# Reading a minibinder's interface with a death-on-curing family toxin

The target is a death-on-curing family toxin from a type II toxin-antitoxin system in Thermoleophilia, possibly a single domain of the protein.

Target sequence: MIPRWRPTVEDYLDLAAVVLDTEHGTLARLPRAALAESAVEAPFASFGGQEAYPDLVEQAAVLVEHLVQNHPLPDGNKRAGFLMAARFLEANGRPWGPQDVERDAGLIEELAAGRVSRAAVTAWITERSG

Starting binder, 91 residues: MVTLEEVITAVLFSPERGDPAEALRRHGITLDEFEEVVEAQFRRYRPEPGREALLFVLRLLLGVFLGEAPAEIEVDERNWRRYVRRIRRRQ

The two are predicted to dock like this:
């Protein structure tokens, strides 16, 4: 089995820099950028040697939820969070169909607005897998 | 000045369903402006480490425009204009 790819703060800031039309180094110097570190690590938390979130899709939902809630960027937190979660899923063997990209982006926006739960996002992405 | 964030919003985060090029236009963004944004992004990340992040974002956007899975989009700095030409021809 191939080890699961885990995003780093550097991977996140690269995506965020693209989203904000700026440079990685500029974002890395922002005071709040360190808040992304706990967010990218959250999906892989363990307790007593047990993974809190062993499921890939749940890890992606945890990832985007924390990136949005931690608000590490001055702007674009929802969009950068979505892109990070999308890259995480794709890199770990859960590719997107053409219809899935738009629908998942809309669902992430609803999560950020507090209109849907993380569990609902996880269930939706899991069920759309074909 | 159109930004990549505005393009991402129009294409991926718009509540309206429909043709992505029409979604751009409803947000006041032309395909010429989209090309300018992409060109500017490649200038910024050349030869910077963030180029893989840019390519990932472009695969998502172009896939939506063309109705193709992002994994089937093999975009890079040399070929991205071919994809925009395909988008224009569908208009």

The binder rests mainly on its helices 1, 3 and 4. Its L4, Y45, L54 and V57 gather around the target's V18, while its F13 and F56 lie against the target helix running through R79, F82, L83 and A86. Salt bridges join binder R44 to target D21 and binder R59 to target E90.

All structures and verdicts here come from computation, and no affinity has been measured. Every mutation is in the binder, and each mutant is compared with the parent, the best design so far.

## 1. Q41L

Q41, in helix 3, forms a hydrogen bond with the target's D21. Replacing it with leucine leaves the prediction essentially unchanged. Leucine cannot make that bond and only grazes target V18 and D21, so the bond seems dispensable.

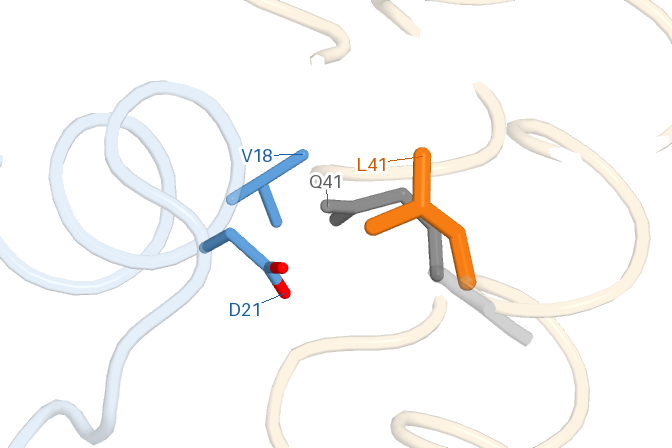
Q41L beside V18 and D21, with the old side chain gray, the new one orange and target residues blue. Here and below, any dashes link polar atoms that lie close in one sampled model; some don't hold up in repeat predictions, and the text doesn't count them.

## 2. A53G

A53, in helix 4, rests against target D14 and L15. The glycine mutant comes out level with the parent. G53 only brushes target L15, V18 and R87, and binder Y45 loses contact with target V18. The alanine's methyl group apparently contributes little.

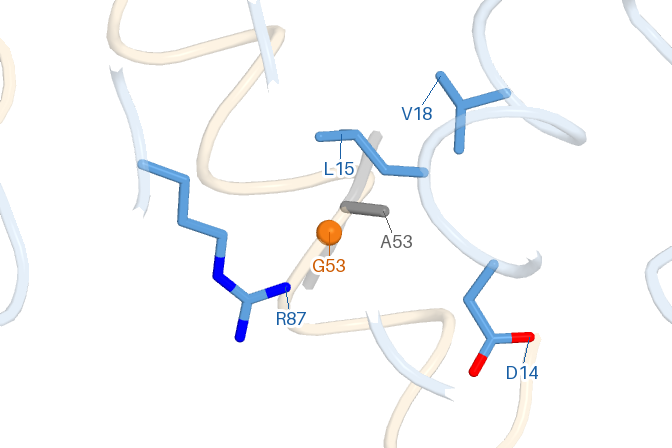
A53G with target D14, L15, V18 and R87.

## 3. E5R

E5, in helix 1, touches target V19 and R79 and sits near the like-charged D75. Reversing its charge makes no appreciable difference to predicted binding. R5 lies against target L20 and forms a salt bridge with D75. With both an acid and a base nearby on the target, either charge may be only a partial match.

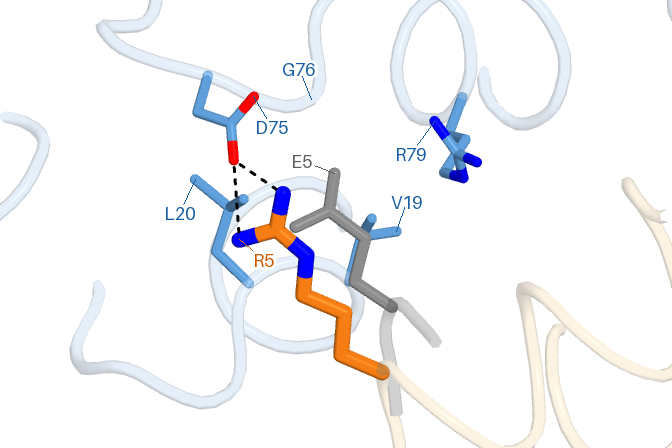
E5R among target V19, L20, D75 and R79.

## 4. Q41M

Methionine now replaces the glutamine that hydrogen-bonds to target D21. The prediction holds steady. M41 lies against D21 without the bond, again suggesting that this position need not be polar.

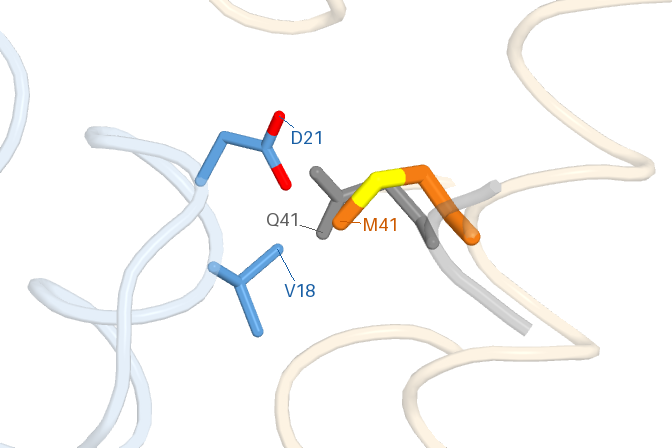
Q41M near target V18 and D21.

## 5. L4D and V64I

L4, in helix 1, touches target V18, and V64, in helix 4, touches target V101. The double mutant comes out behind in the prediction. D4 sits against target D21, while I64 keeps V101 and adds Q99. Trading a hydrophobic contact for a meeting of negative charges is the likelier cause, but neither mutation is tested alone.

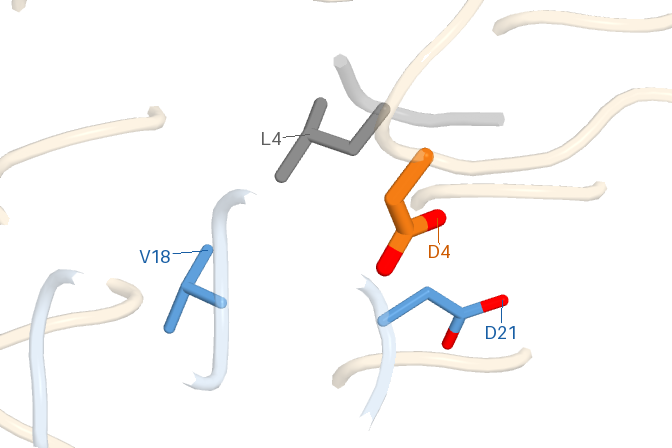
L4D near target V18 and D21.

## 6. Y45F and G50L

Y45, in the loop after helix 3, leans on target V18. G50, in helix 4, scarcely reaches target D14 and V18. Together the mutations are predicted to boost binding, and both pass into the new parent.

F45 contacts target A17 as well as V18, and L50 settles against D14. Removing a hydroxyl and adding a nonpolar side chain may cover this patch better, and leucine also favors a helix more than glycine does. Their separate contributions are unknown.

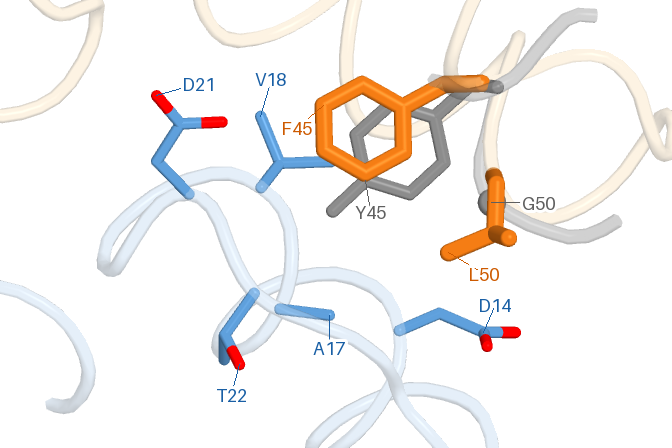
Y45F and G50L with target D14, A17, V18, D21 and T22.

## 7. V64D

In this parent, V64 touches target Q99. Aspartate here is predicted to diminish binding. D64 still meets Q99, but the salt bridge from binder R17 to target E102 disappears. The added charge may unsettle this edge of the interface, at a cost that could depend on the surrounding contacts.

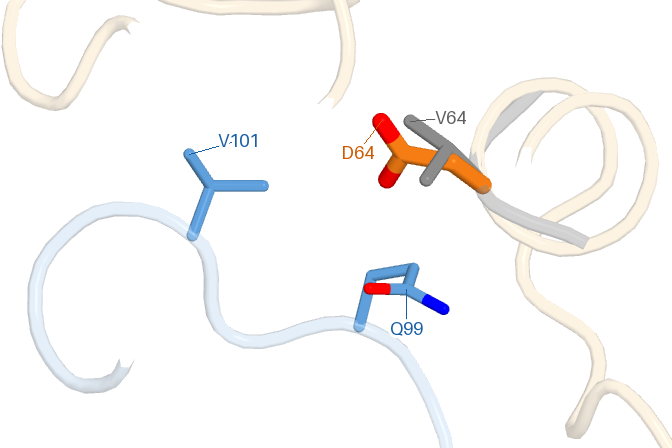
V64D near target Q99 and V101.

## 8. E68V

E68, in the loop after helix 4, makes only glancing contact with target P98. Valine neither helps nor hurts in the prediction. It stays just as marginal to P98, probably too peripheral for its hydrophobicity to matter.

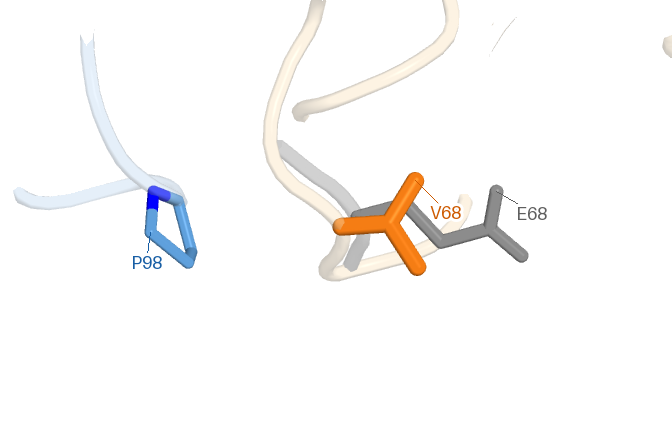
E68V beside target P98.

## 9. L60F

L60, in helix 4, only just reaches target F82 and L83. With phenylalanine, the mutant comes out ahead in the prediction and becomes the parent, now carrying Y45F, G50L and L60F.

F60 nestles against target F82, L83, A86 and W96. The larger, flat ring probably fills a hydrophobic pocket that leucine leaves partly empty, with aromatic neighbors well suited to it. Because nothing else is mutated, the gain belongs to this position.

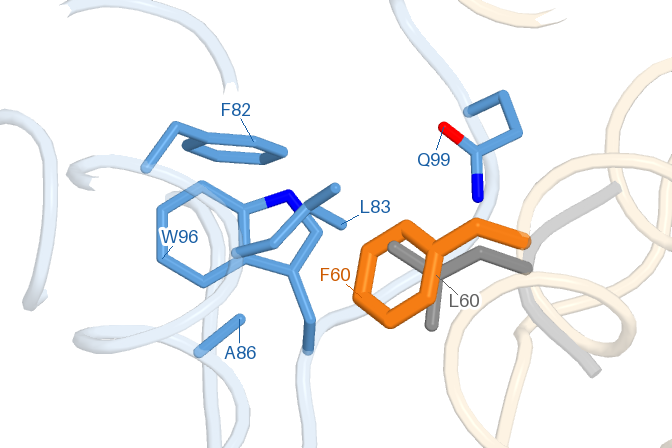
L60F with target F82, L83, A86, W96 and Q99.

## 10. Q41M and A71L

Q41 now barely reaches target D21, and A71, in the loop after helix 4, rests on target P95. The pair of mutations falls behind the parent in the prediction.

M41 contacts target V18 and D21, and L71 extends to E90 while keeping P95. Meanwhile binder V64 and A69 lose target Q99 and P98, respectively. The bulkier leucine may displace its loop, since Q41M alone is neutral in an earlier parent, but A71L is not isolated.

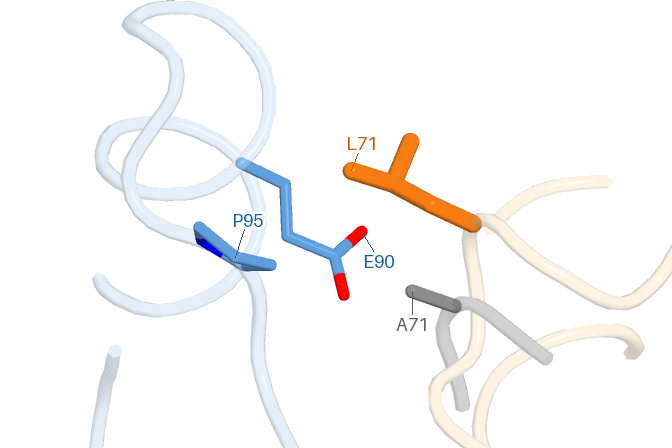
A71L near target E90 and P95.

## 11. V64D

This mutation returns in the parent containing F60, where V64 touches target Q99 and V101. This time predicted binding is about the same. D64 keeps only Q99, and binder R17 again loses its salt bridge to target E102, so that loss alone cannot explain mutant 7. Perhaps F60 anchors the region well enough to absorb the change.

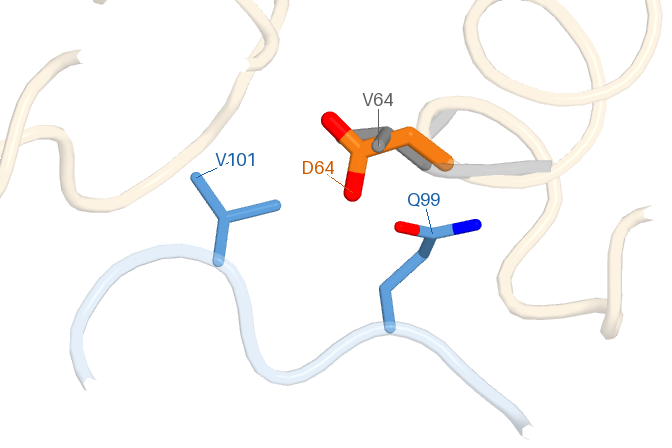
V64D in the parent containing F60, near target Q99 and V101.

## 12. P49G

P49, early in helix 4, skims target D14. The prediction shows no real change with glycine. G49 is equally remote, and small gains and losses elsewhere may cancel. The interface does not appear to need proline's rigidity here.

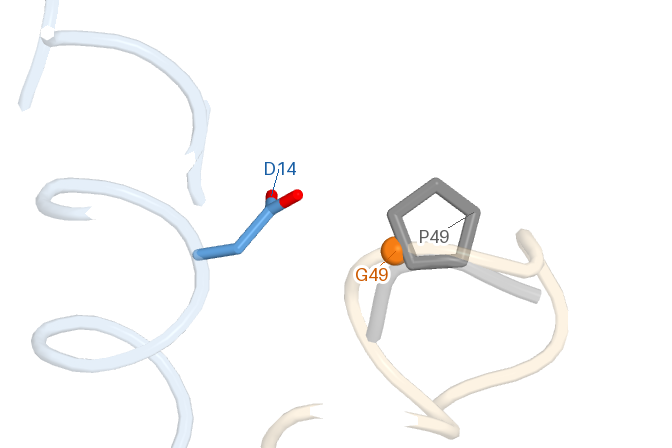
P49G beside target D14.

## 13. L54E and E68D

L54, in helix 4, sits against target V18, while the loop residue E68 grazes target Q99. This combination is predicted to diminish binding.

E54 still meets V18, D68 brushes target P98, and binder L4 loses its contact with V18. Suspicion falls on L54E, which puts a charge against a hydrocarbon side chain, whereas position 68 is peripheral and has tolerated valine. The pair alone cannot settle it.

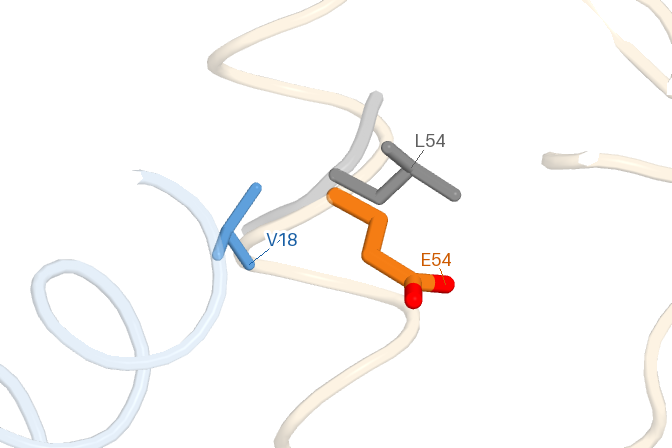
L54E against target V18.

## 14. E5Q

E5 now touches target L20 and forms a salt bridge with R79, still close to D75. Removing its charge yields a tie in the prediction. Q5 keeps both contacts and hydrogen-bonds to R79. Relief from repulsion by D75 may offset the lost salt bridge.

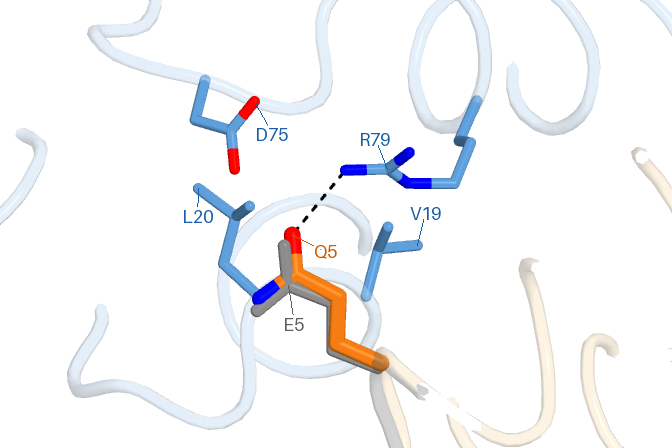
E5Q among target V19, L20, D75 and R79.

## 15. L54D

The leucine resting on target V18 is now mutated alone, to aspartate. The mutant comes out behind in the prediction.

D54 remains against V18, but binder R44 loses its salt bridge and hydrogen bond to target D21. Burying a carboxylate against valine costs it water without supplying a polar partner, and aspartate is also a poor helix former. The burial penalty would fit mutant 13 too.

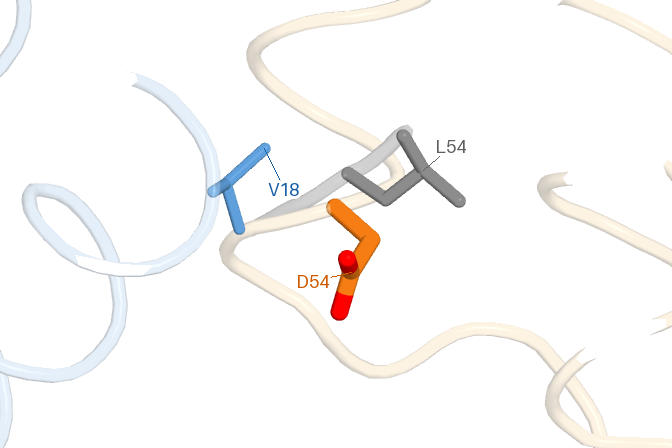
L54D against target V18.

## 16. L50H

L50 lies against target D14. Histidine keeps pace with it in the prediction, and the parent stays. H50 contacts target A17 and V18 instead, while binder F45 loses A17. The new ring may simply take over some of that coverage, so leucine is not uniquely suited here.

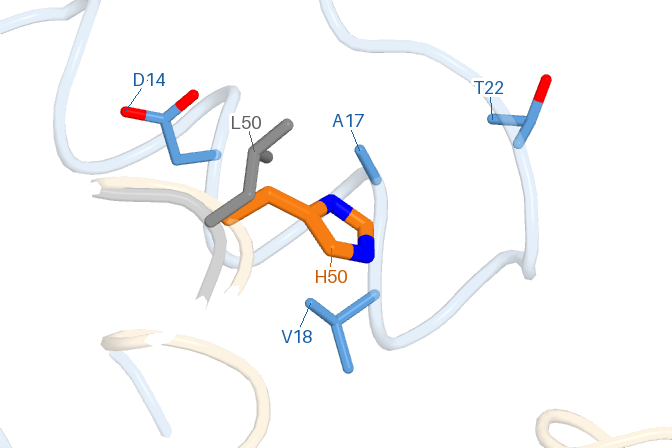
L50H with target D14, A17, V18 and T22.

## What this target wants from a binder

The best design carries Y45F, G50L and L60F. It comes out far ahead of the start in the prediction, and its interface is modelled with confidence.

Final binder: MVTLEEVITAVLFSPERGDPAEALRRHGITLDEFEEVVEAQFRRFRPEPLREALLFVLRFLLGVFLGEAPAEIEVDERNWRRYVRRIRRRQ

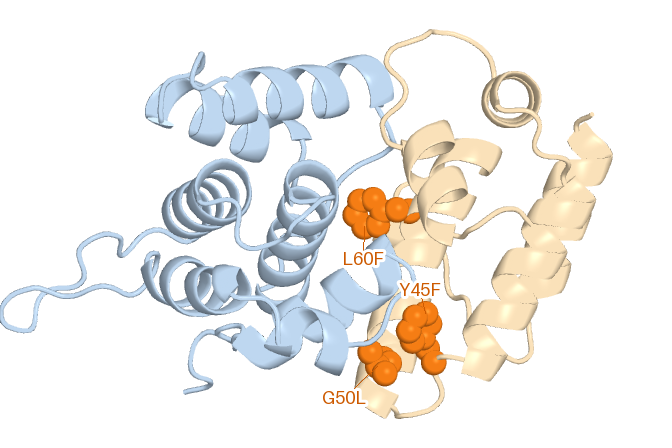
The final complex, with the target pale blue, the binder pale orange and the side chains that differ from the start as orange spheres.

The predictions favor hydrophobic coverage of two target patches. The pocket formed by target F82, L83, A86 and W96 prefers a large aromatic side chain at binder position 60, flanked by binder F13 and F56. Around target A17 and V18, the favored arrangement is nonpolar binder L4, F45 and L54, with leucine or histidine at 50, although the gain from positions 45 and 50 is seen only jointly.

Polar contacts border these patches: binder T9 with target R79, binder R17 with target E102, binder R44 with target D21, and binder R59 with target E90. These binder residues are never mutated, so their importance is untested. Binder positions 5, 41, 49, 53 and 68 tolerate the single substitutions tried, with no predicted gain.

The predictions argue most clearly against an acidic residue at binder position 54. With less certainty, they also discourage aspartate at 4 and extra bulk at 71. Valine is the safer choice at 64, where the predicted cost of aspartate depends on the parent.